# Redesigning a nanobody against a Streptomyces DUF7739 protein

The target is a DUF7739 domain-containing protein from Streptomyces.

Target sequence: MSSWSISHGTSEGGRLHCAYGSTAVLARHLAHVLSAADWRSIKWVFDRPRGAPFAVADTAASRIADVLYRACGHELMPEVWAVMAYDLAVTADRAAGSREPWTWT

Starting nanobody, numbered sequentially rather than by an antibody scheme: QVQLQESGGGLVQAGGSLRLSCAASGSTFSDNNYGWYRQAPGKEREFVAAIPSRGITIYADSVKGRFTISRDNAKNTVYLQMNSLKPEDTAVYYCAVNFLIGSGGTYWGQGTQVTVSS

Modelled complex:
């Protein structure tokens, strides 16, 4: 059992660690609270094979952050998953702001 | 690099209201995410509310509908309006900046005491 290590943009201090199981549960909640169009726009990130590193271009990371910020405040989003969506949004947003790829390894 | 100063705490009866303020100094206030945490004696610090630089505010389930986080970018200040206060809201309230809610490891102010008597 392992986790994604998710970048904050440039290779500075810490990374966000998300267990594979947690990202799968979050994806189900995102699908539930997001519009179909919003979910389709980010679903591909959560469909990536576990343990296969990938990178998201900074412009796409910015759009993903916007969608995640919309989801995290949704009134039907349970608190624990709102927190995780928020933290993911922050990391994507930081990558976009630094004009760096958002990486999952 | 960002300094945070909380104020507005005090003693209030159950059902009452308080407004907490967090004055932030440092660069780029409008680019930062802010939040409030609280810690009651003998308990771990718990998340209360977050206001990202953009997007929708987030609240802990225990405070939804009663507390409102807001920000004034012109005054570099974050607010927590606390209504319908309950004795279980008694805690030291801390302002936080540039944080990941689930990961911890954020910068805090000194805190402001809120005491709700029944």

Every structure here is a computed model, and every binding outcome is a prediction rather than a measurement.

## Round 1: P52A and F99L

What happens when the binder takes P52A in CDR2 and F99L in CDR3? Predicted affinity increases.

Ala52 keeps the proline's contacts with the target's Tyr69 and Tyr86 and adds a backbone hydrogen bond to Tyr86. Leu99 leaves Tyr86, where the phenylalanine lay, and only grazes the target's Arg94. The binder's Asn33 also loses Tyr86, while its Ala50 gains it. Smaller side chains may let the loops settle differently around this tyrosine, though neither change can be credited alone. This design becomes the incumbent, the best so far.

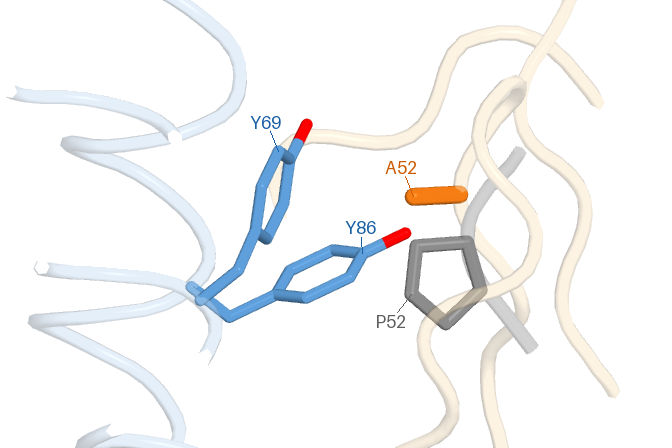
P52A beside target Tyr69 and Tyr86, with the old side chain in gray, the new one in orange and target residues in blue. Dashes in these pictures mark polar contacts in a single prediction; only those that persist from model to model count as bonds in the text.

## Round 2: I58L

Does it matter whether binder position 58, in CDR2, holds isoleucine or leucine? It does: I58L is expected to be a stronger binder.

Leu58 still rests against the target's Ala82, Val83 and Tyr86, and also reaches Cys72. The two side chains are the same size, but leucine branches farther from the backbone, which probably suits the shape of this nonpolar patch. The change is carried forward.

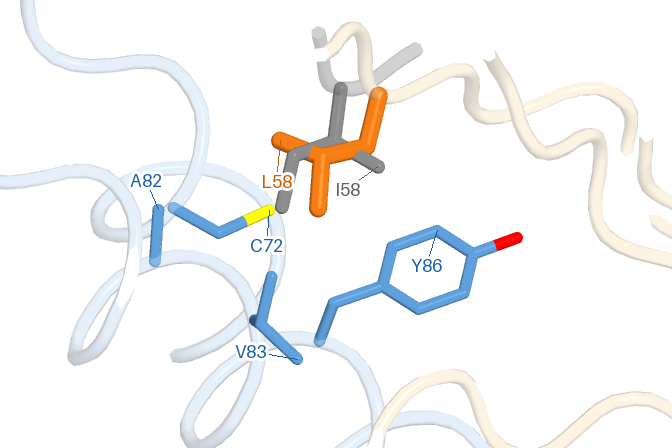
I58L with target Cys72, Ala82, Val83 and Tyr86.

## Round 3: L58V and I101V

How does the binder fare with L58V and, in CDR3, I101V? It comes out far behind in the prediction.

The model finds no reliable placement for this variant. In the incumbent, Leu58 and Ile101 both lie against the target's Val83 and Tyr86, and the Ile101 backbone hydrogen-bonds to Asp87. Shortening both side chains may leave this shared surface poorly covered.

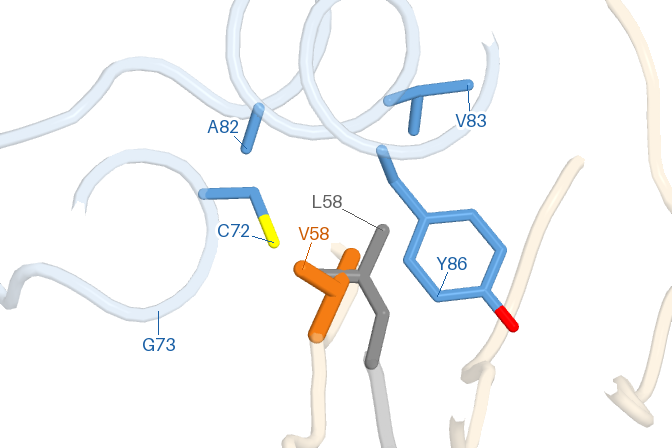
L58V with target Cys72, Ala82, Val83 and Tyr86.

## Round 4: A52L and I101T

What follows from pairing A52L with I101T? Predicted affinity decreases.

The binder docks differently. Leu52 touches the target's Tyr86, but the alanine's backbone hydrogen bond and its contact with Tyr69 are gone. Thr101 makes no consistent contact. Extra bulk at 52 could be responsible, as could a small polar residue where isoleucine covered a nonpolar surface.

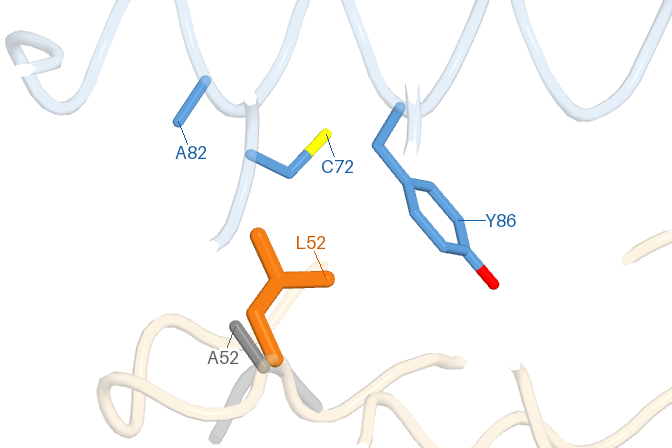
A52L near target Cys72, Ala82 and Tyr86, with the old binder overlaid on the new pose.

## Round 5: A52M and L99I

Where do A52M and L99I leave the design? The modelled interface deteriorates.

In a new binding arrangement, Met52 lies against the target's Cys72, Ala82, Val83 and Tyr86, the patch that Leu58 occupies in the incumbent. Ile99 loses even the faint touch on the target's Arg94. A residue can look well packed after a change while the design as a whole is worse off.

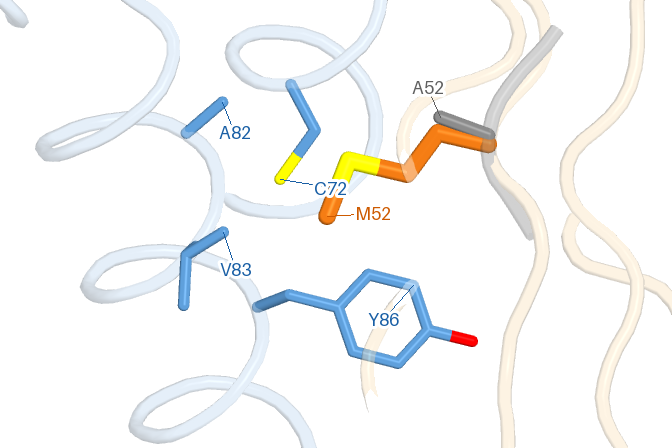
A52M with target Cys72, Ala82, Val83 and Tyr86, the old binder superimposed on the new pose.

## Round 6: L58Y and L100E

What is the effect of L58Y together with L100E in CDR3? The variant is expected to be a much weaker binder.

No dependable complex emerges. The incumbent's Leu100 sits among the target's His8, Leu16, Asp87, Val90 and Thr91, so glutamate would bring a negative charge near both Asp87 and nonpolar side chains. Tyrosine may also be too large for the space Leu58 fills.

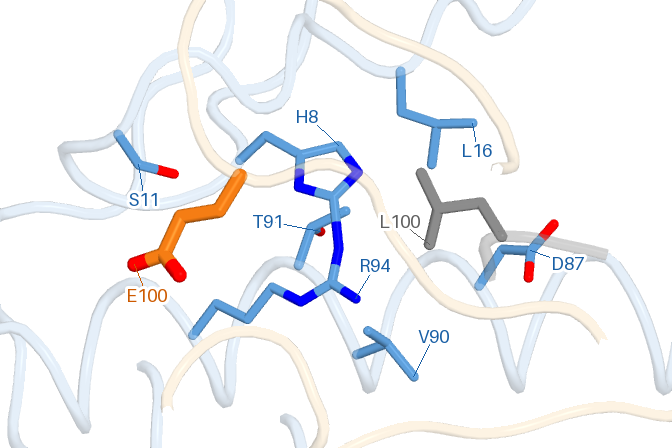
L100E near target His8, Leu16, Asp87, Val90 and Thr91, with the variant overlaid on the earlier pose.

## Round 7: I56P and L100V

How does the binder respond to I56P in CDR2 along with L100V? Predicted affinity stays about the same.

Pro56 keeps the contact with the target's Tyr69 and adds a backbone hydrogen bond to Tyr86. The shorter Val100 retains His8 and Asp87 but gives up Leu16, Val90 and Thr91, and the binder's Leu58 slips off Cys72. Gains and losses may cancel, and the incumbent stays.

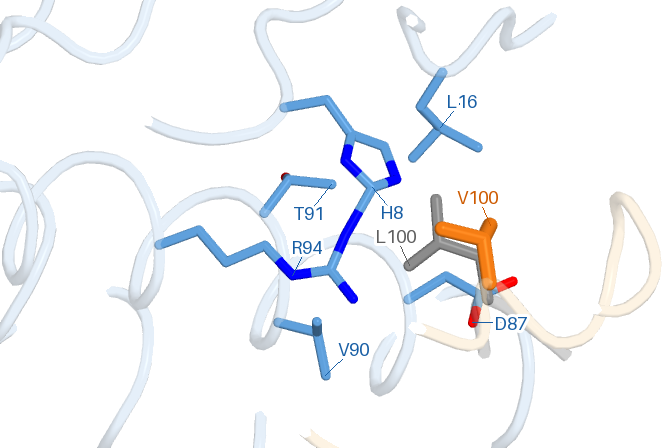
L100V with target His8, Leu16, Asp87, Val90 and Thr91.

## Round 8: A52N and L100Y

What do A52N and L100Y do in combination? The modelled interface improves.

Asn52 keeps the backbone hydrogen bond to the target's Tyr86 and adds side-chain hydrogen bonds to Tyr69 and Tyr86. A compact amide is a natural partner for tyrosine hydroxyls. Tyr100 covers Leu16, Asp87, Val90 and Thr91 as leucine did, trades His8 for Gly14, and hydrogen-bonds to the Gly14 backbone.

Elsewhere, the binder's Phe47 meets Val83, its Leu99 meets Gly14, and its Ile56 backbone bonds to Tyr86, while its Ala50 and Asp61 lose some packing. Either change could be driving the gain, and both enter the new incumbent.

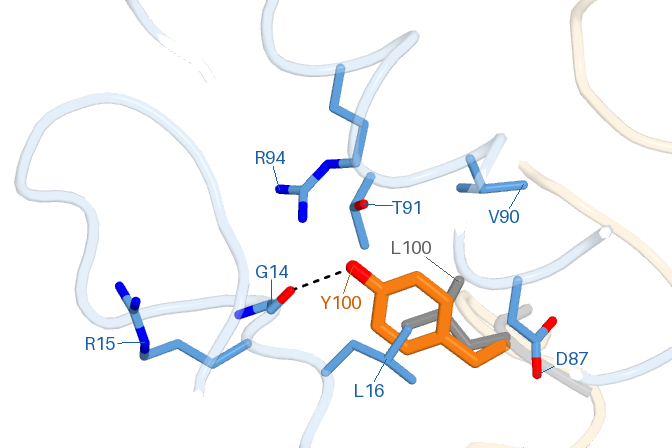
L100Y with target Gly14, Leu16, Asp87, Val90 and Thr91.

## Round 9: N52D and R54F

What comes of making N52D and R54F, both in CDR2? Predicted affinity decreases sharply.

The model cannot settle on a complex. The incumbent's Arg54 forms salt bridges with the target's Asp66 and Asp93, which phenylalanine cannot do. Aspartate at 52 resembles asparagine in shape but lacks its hydrogen-bond donor. Together, the changes make the loop more negative beside an acidic surface, a plausible cause of the loss.

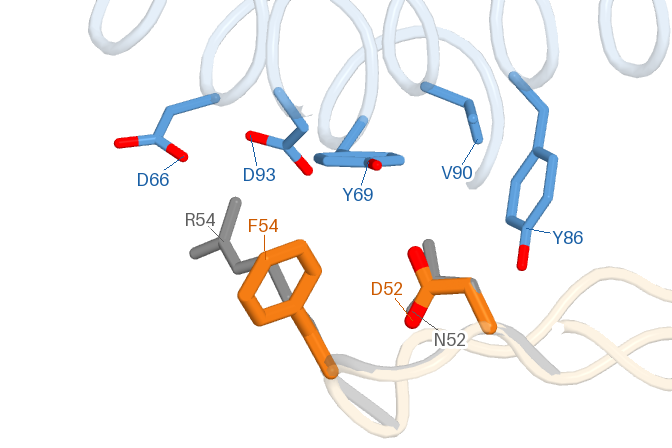
N52D and R54F near target Asp66, Tyr69, Tyr86 and Asp93, with the variant placed on the earlier pose.

## Round 10: R54H and L58Y

How does a binder carrying R54H and L58Y compare? It falls far behind the incumbent in the prediction.

The binder takes up another orientation. His54, shorter than arginine and mostly uncharged, touches the target's Gly97 and makes no salt bridges. Tyr58 leaves the nonpolar patch to lie against Asp66 and Tyr69, hydrogen-bonding to Asp66. That bond apparently cannot make up for what is lost.

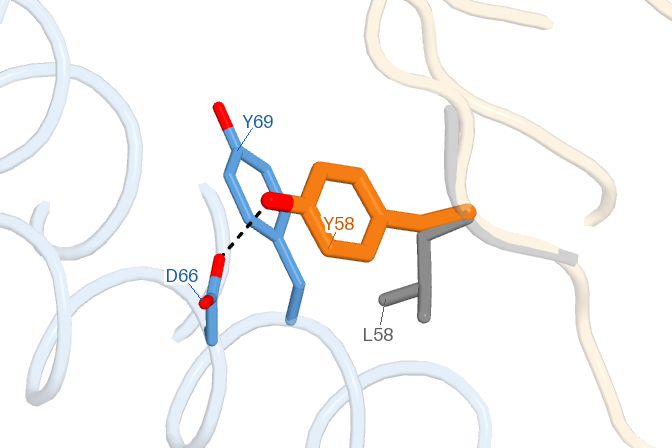
L58Y with target Asp66 and Tyr69, the old binder overlaid on the new pose.

## Round 11: G102R

What does G102R, in CDR3, do on its own? Predicted affinity is essentially unchanged.

Arg102 makes the same backbone hydrogen bond to the target's Asp87 as glycine did, and the binder's Ala50 regains contact with Tyr86. No salt bridge appears, a reminder that nearby opposite charges need not pair. The incumbent keeps its glycine.

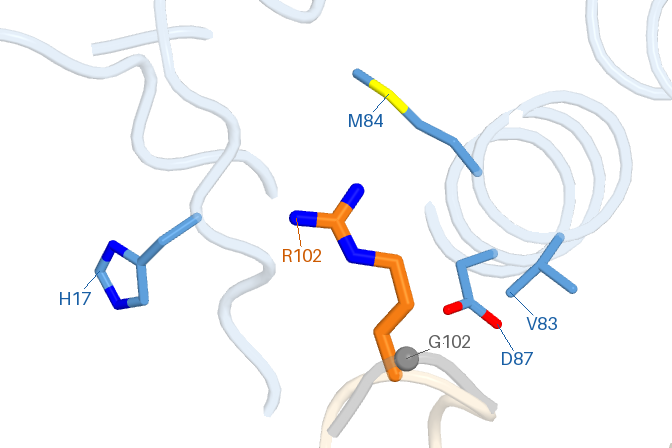
G102R near target His17, Val83, Met84 and Asp87.

## Round 12: N52F

And if the only change is N52F? The result is expected to be a far weaker binder.

The model offers no trustworthy docking. Phenylalanine cannot reproduce the asparagine's side-chain hydrogen bonds to the target's Tyr69 and Tyr86, and it needs much more room. Since alanine and proline were accommodated here without those bonds, crowding is probably a large part of the cost.

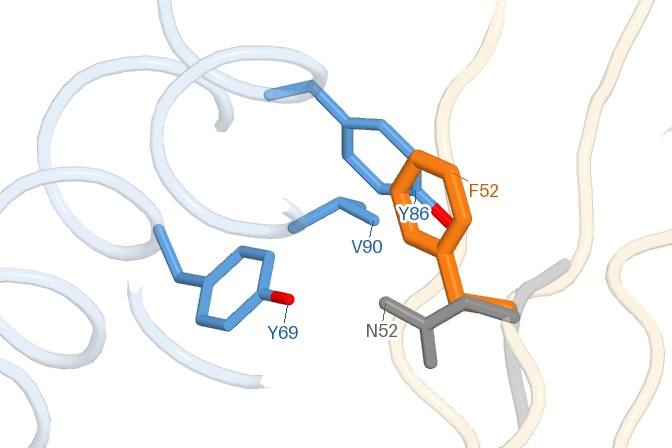
N52F near target Tyr69, Tyr86 and Val90, with the variant superimposed on the earlier pose.

## Round 13: L58G and I101L

What happens with L58G and I101L? Predicted affinity drops steeply.

Again, no binding arrangement is well supported. Glycine removes the side chain that covered the target's Cys72, Ala82, Val83 and Tyr86, and makes the backbone more flexible. Leucine at 101 alters the shape presented to Val83 and Tyr86. The emptied patch seems the greater disruption, but this round cannot separate the two.

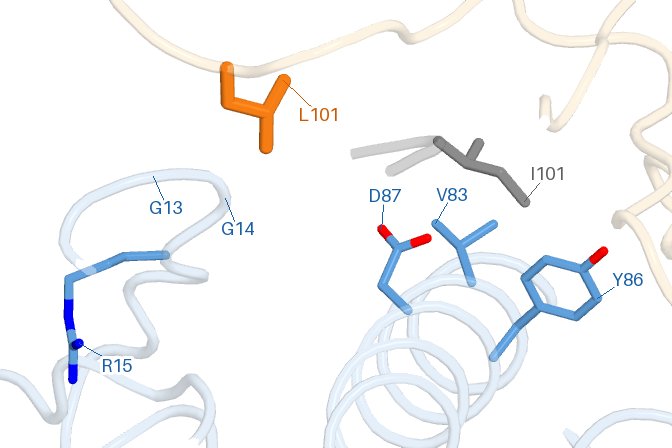
I101L near target Val83, Tyr86 and Asp87, with the variant overlaid on the earlier pose.

## Round 14: L58F and Y100F

How do two phenylalanines, L58F and Y100F, affect the design? The modelled interface deteriorates badly.

The binder moves on the target's surface. Phe58 keeps Cys72, Ala82 and Tyr86 but loses Val83. Phe100, lacking a hydroxyl, loses the hydrogen bond to Gly14 and its contacts with Gly14 and Leu16. The binder's Asn52 and Ile56 also lose hydrogen bonds to the target's tyrosines, so a local misfit may spread across the interface.

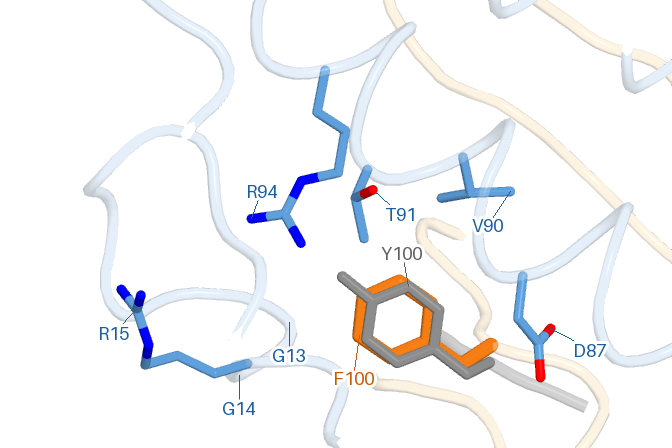
Y100F near target Gly14, Asp87, Val90 and Thr91.

## Round 15: I101E and G102E

What do neighbouring glutamates, I101E and G102E, bring to CDR3? The variant lands far behind in the prediction.

Both residues lose their backbone hydrogen bonds to the target's Asp87 and merely brush its loop from Glu12 to Gly14. Position 101 no longer covers Val83 or Tyr86, and the binder's Leu99 lets go of Gly14 and Arg94. Repulsion from Asp87 and the loss of a nonpolar side chain are both likely contributors.

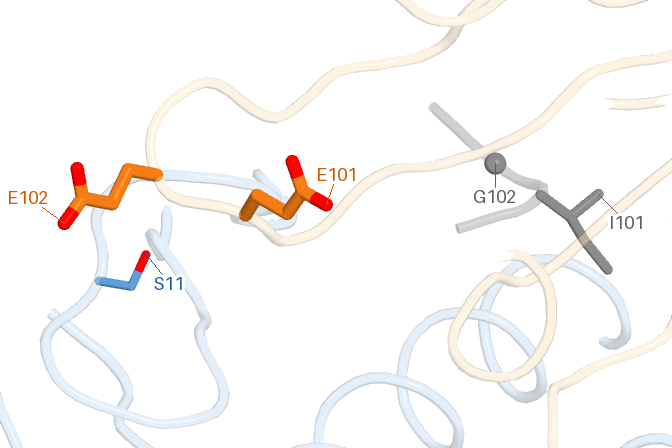
I101E and G102E near target Ser11, with the old binder overlaid on the new pose.

## Round 16: A50G and G102P

What is the outcome of A50G in CDR2 with G102P? Predicted affinity decreases greatly.

Position 50 only skims the target's Tyr86, before and after. Pro102 has no backbone NH to donate to Asp87 and makes no lasting contact. The binder's Leu99 loses Gly14 and Arg94, and its Asn52 loses a hydrogen bond to Tyr86, although its Asp31 gains a backbone bond to Arg94. Proline may distort CDR3, but a contribution from A50G cannot be excluded.

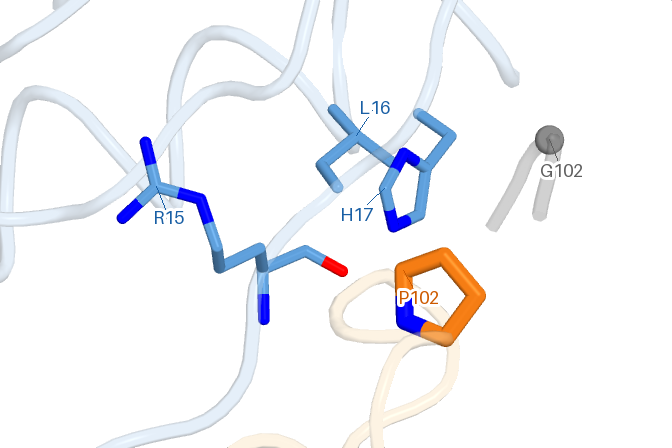
G102P near target Arg15, Leu16 and His17, with the old binder superimposed on the new pose.

## Round 17: N52V and I101M

Where does the binder stand with N52V and I101M? It is expected to bind much more weakly.

Val52 still touches the target's Tyr86 but forms no hydrogen bond to either tyrosine. Met101 keeps Tyr86 and the backbone bond to Asp87, yet loses Val83. Valine is close to asparagine in size, which suggests that polarity and branching may matter at 52 as well as bulk, though the methionine could share the blame.

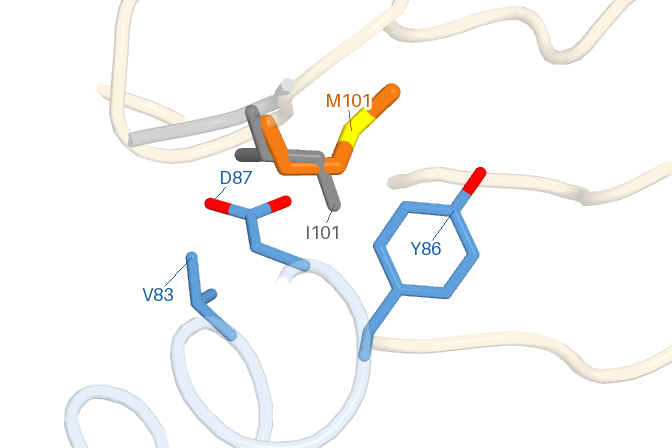
I101M with target Val83, Tyr86 and Asp87.

## Round 18: G102Y

Does G102Y alone make a difference? Hardly: it comes out level in the prediction.

Tyr102 gives up the backbone hydrogen bond to the target's Asp87 and lies against Val83, while the binder's Ala50 again reaches Tyr86. The new packing may offset the lost bond. As with arginine, a large side chain fits here without clear benefit, and the incumbent remains.

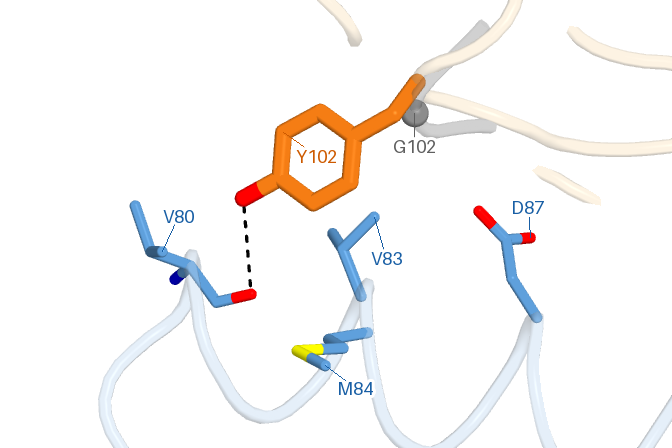
G102Y near target Val80, Val83, Met84 and Asp87.

## Round 19: T57L and I101L

What results from T57L in CDR2 alongside I101L? Predicted affinity decreases.

Position 57 has only a glancing contact with the target's Tyr86 in either form. Leu101 preserves the contact with Tyr86 and the backbone bond to Asp87 but, like methionine, misses Val83. Isoleucine's branch near the backbone may be what lets it cover both residues, although T57L could also play a part.

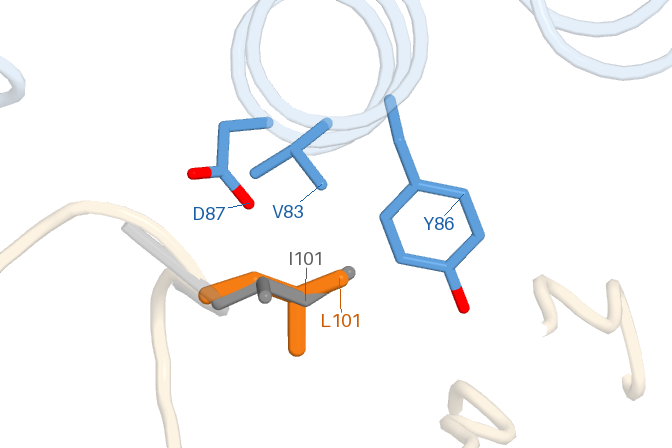
I101L with target Val83, Tyr86 and Asp87.

## The best design

The incumbent from round 8 is the best overall. It differs from the start by P52N, I58L, F99L and L100Y, and is expected to be a far stronger binder, with a confidently modelled interface.

Final sequence: QVQLQESGGGLVQAGGSLRLSCAASGSTFSDNNYGWYRQAPGKEREFVAAINSRGITLYADSVKGRFTISRDNAKNTVYLQMNSLKPEDTAVYYCAVNLYIGSGGTYWGQGTQVTVSS

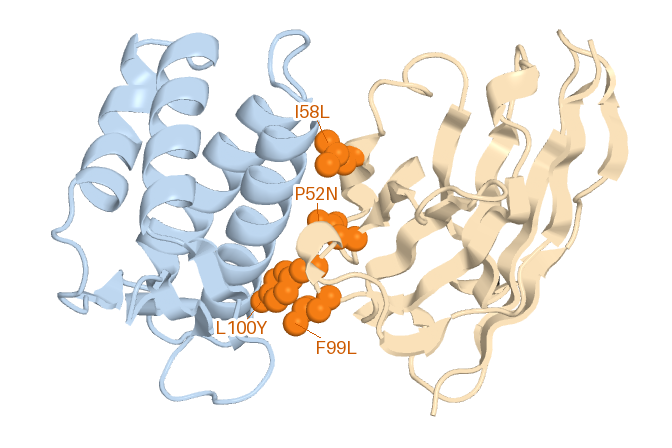
The final complex, with the target in pale blue, the binder in pale orange and the side chains that differ from the start as orange spheres.

## What this target wants from a binder

The predictions favor a binder that gathers CDR2 and CDR3 around the target's Tyr86. In CDR2, they favor a compact asparagine at 52 to hydrogen-bond with Tyr69 and Tyr86, arginine at 54 to pair with Asp66 and Asp93, and leucine at 58 to fill the patch formed by Cys72, Ala82, Val83 and Tyr86.

In CDR3, they favor tyrosine at 100, whose ring covers Leu16, Val90 and Thr91 while its hydroxyl reaches the Gly14 backbone. Position 101 does best as isoleucine, spanning Val83 and Tyr86 with its backbone bonded to Asp87. Position 102 is more permissive, accepting glycine, arginine or tyrosine about equally.

The predictions argue against bulky nonpolar residues at 52, loss of the arginine at 54, small or aromatic residues at 58, acidic residues at 52 or 100 to 102, and proline at 102. Of these, only phenylalanine at 52 was tested alone, so the rest are inferences from paired changes.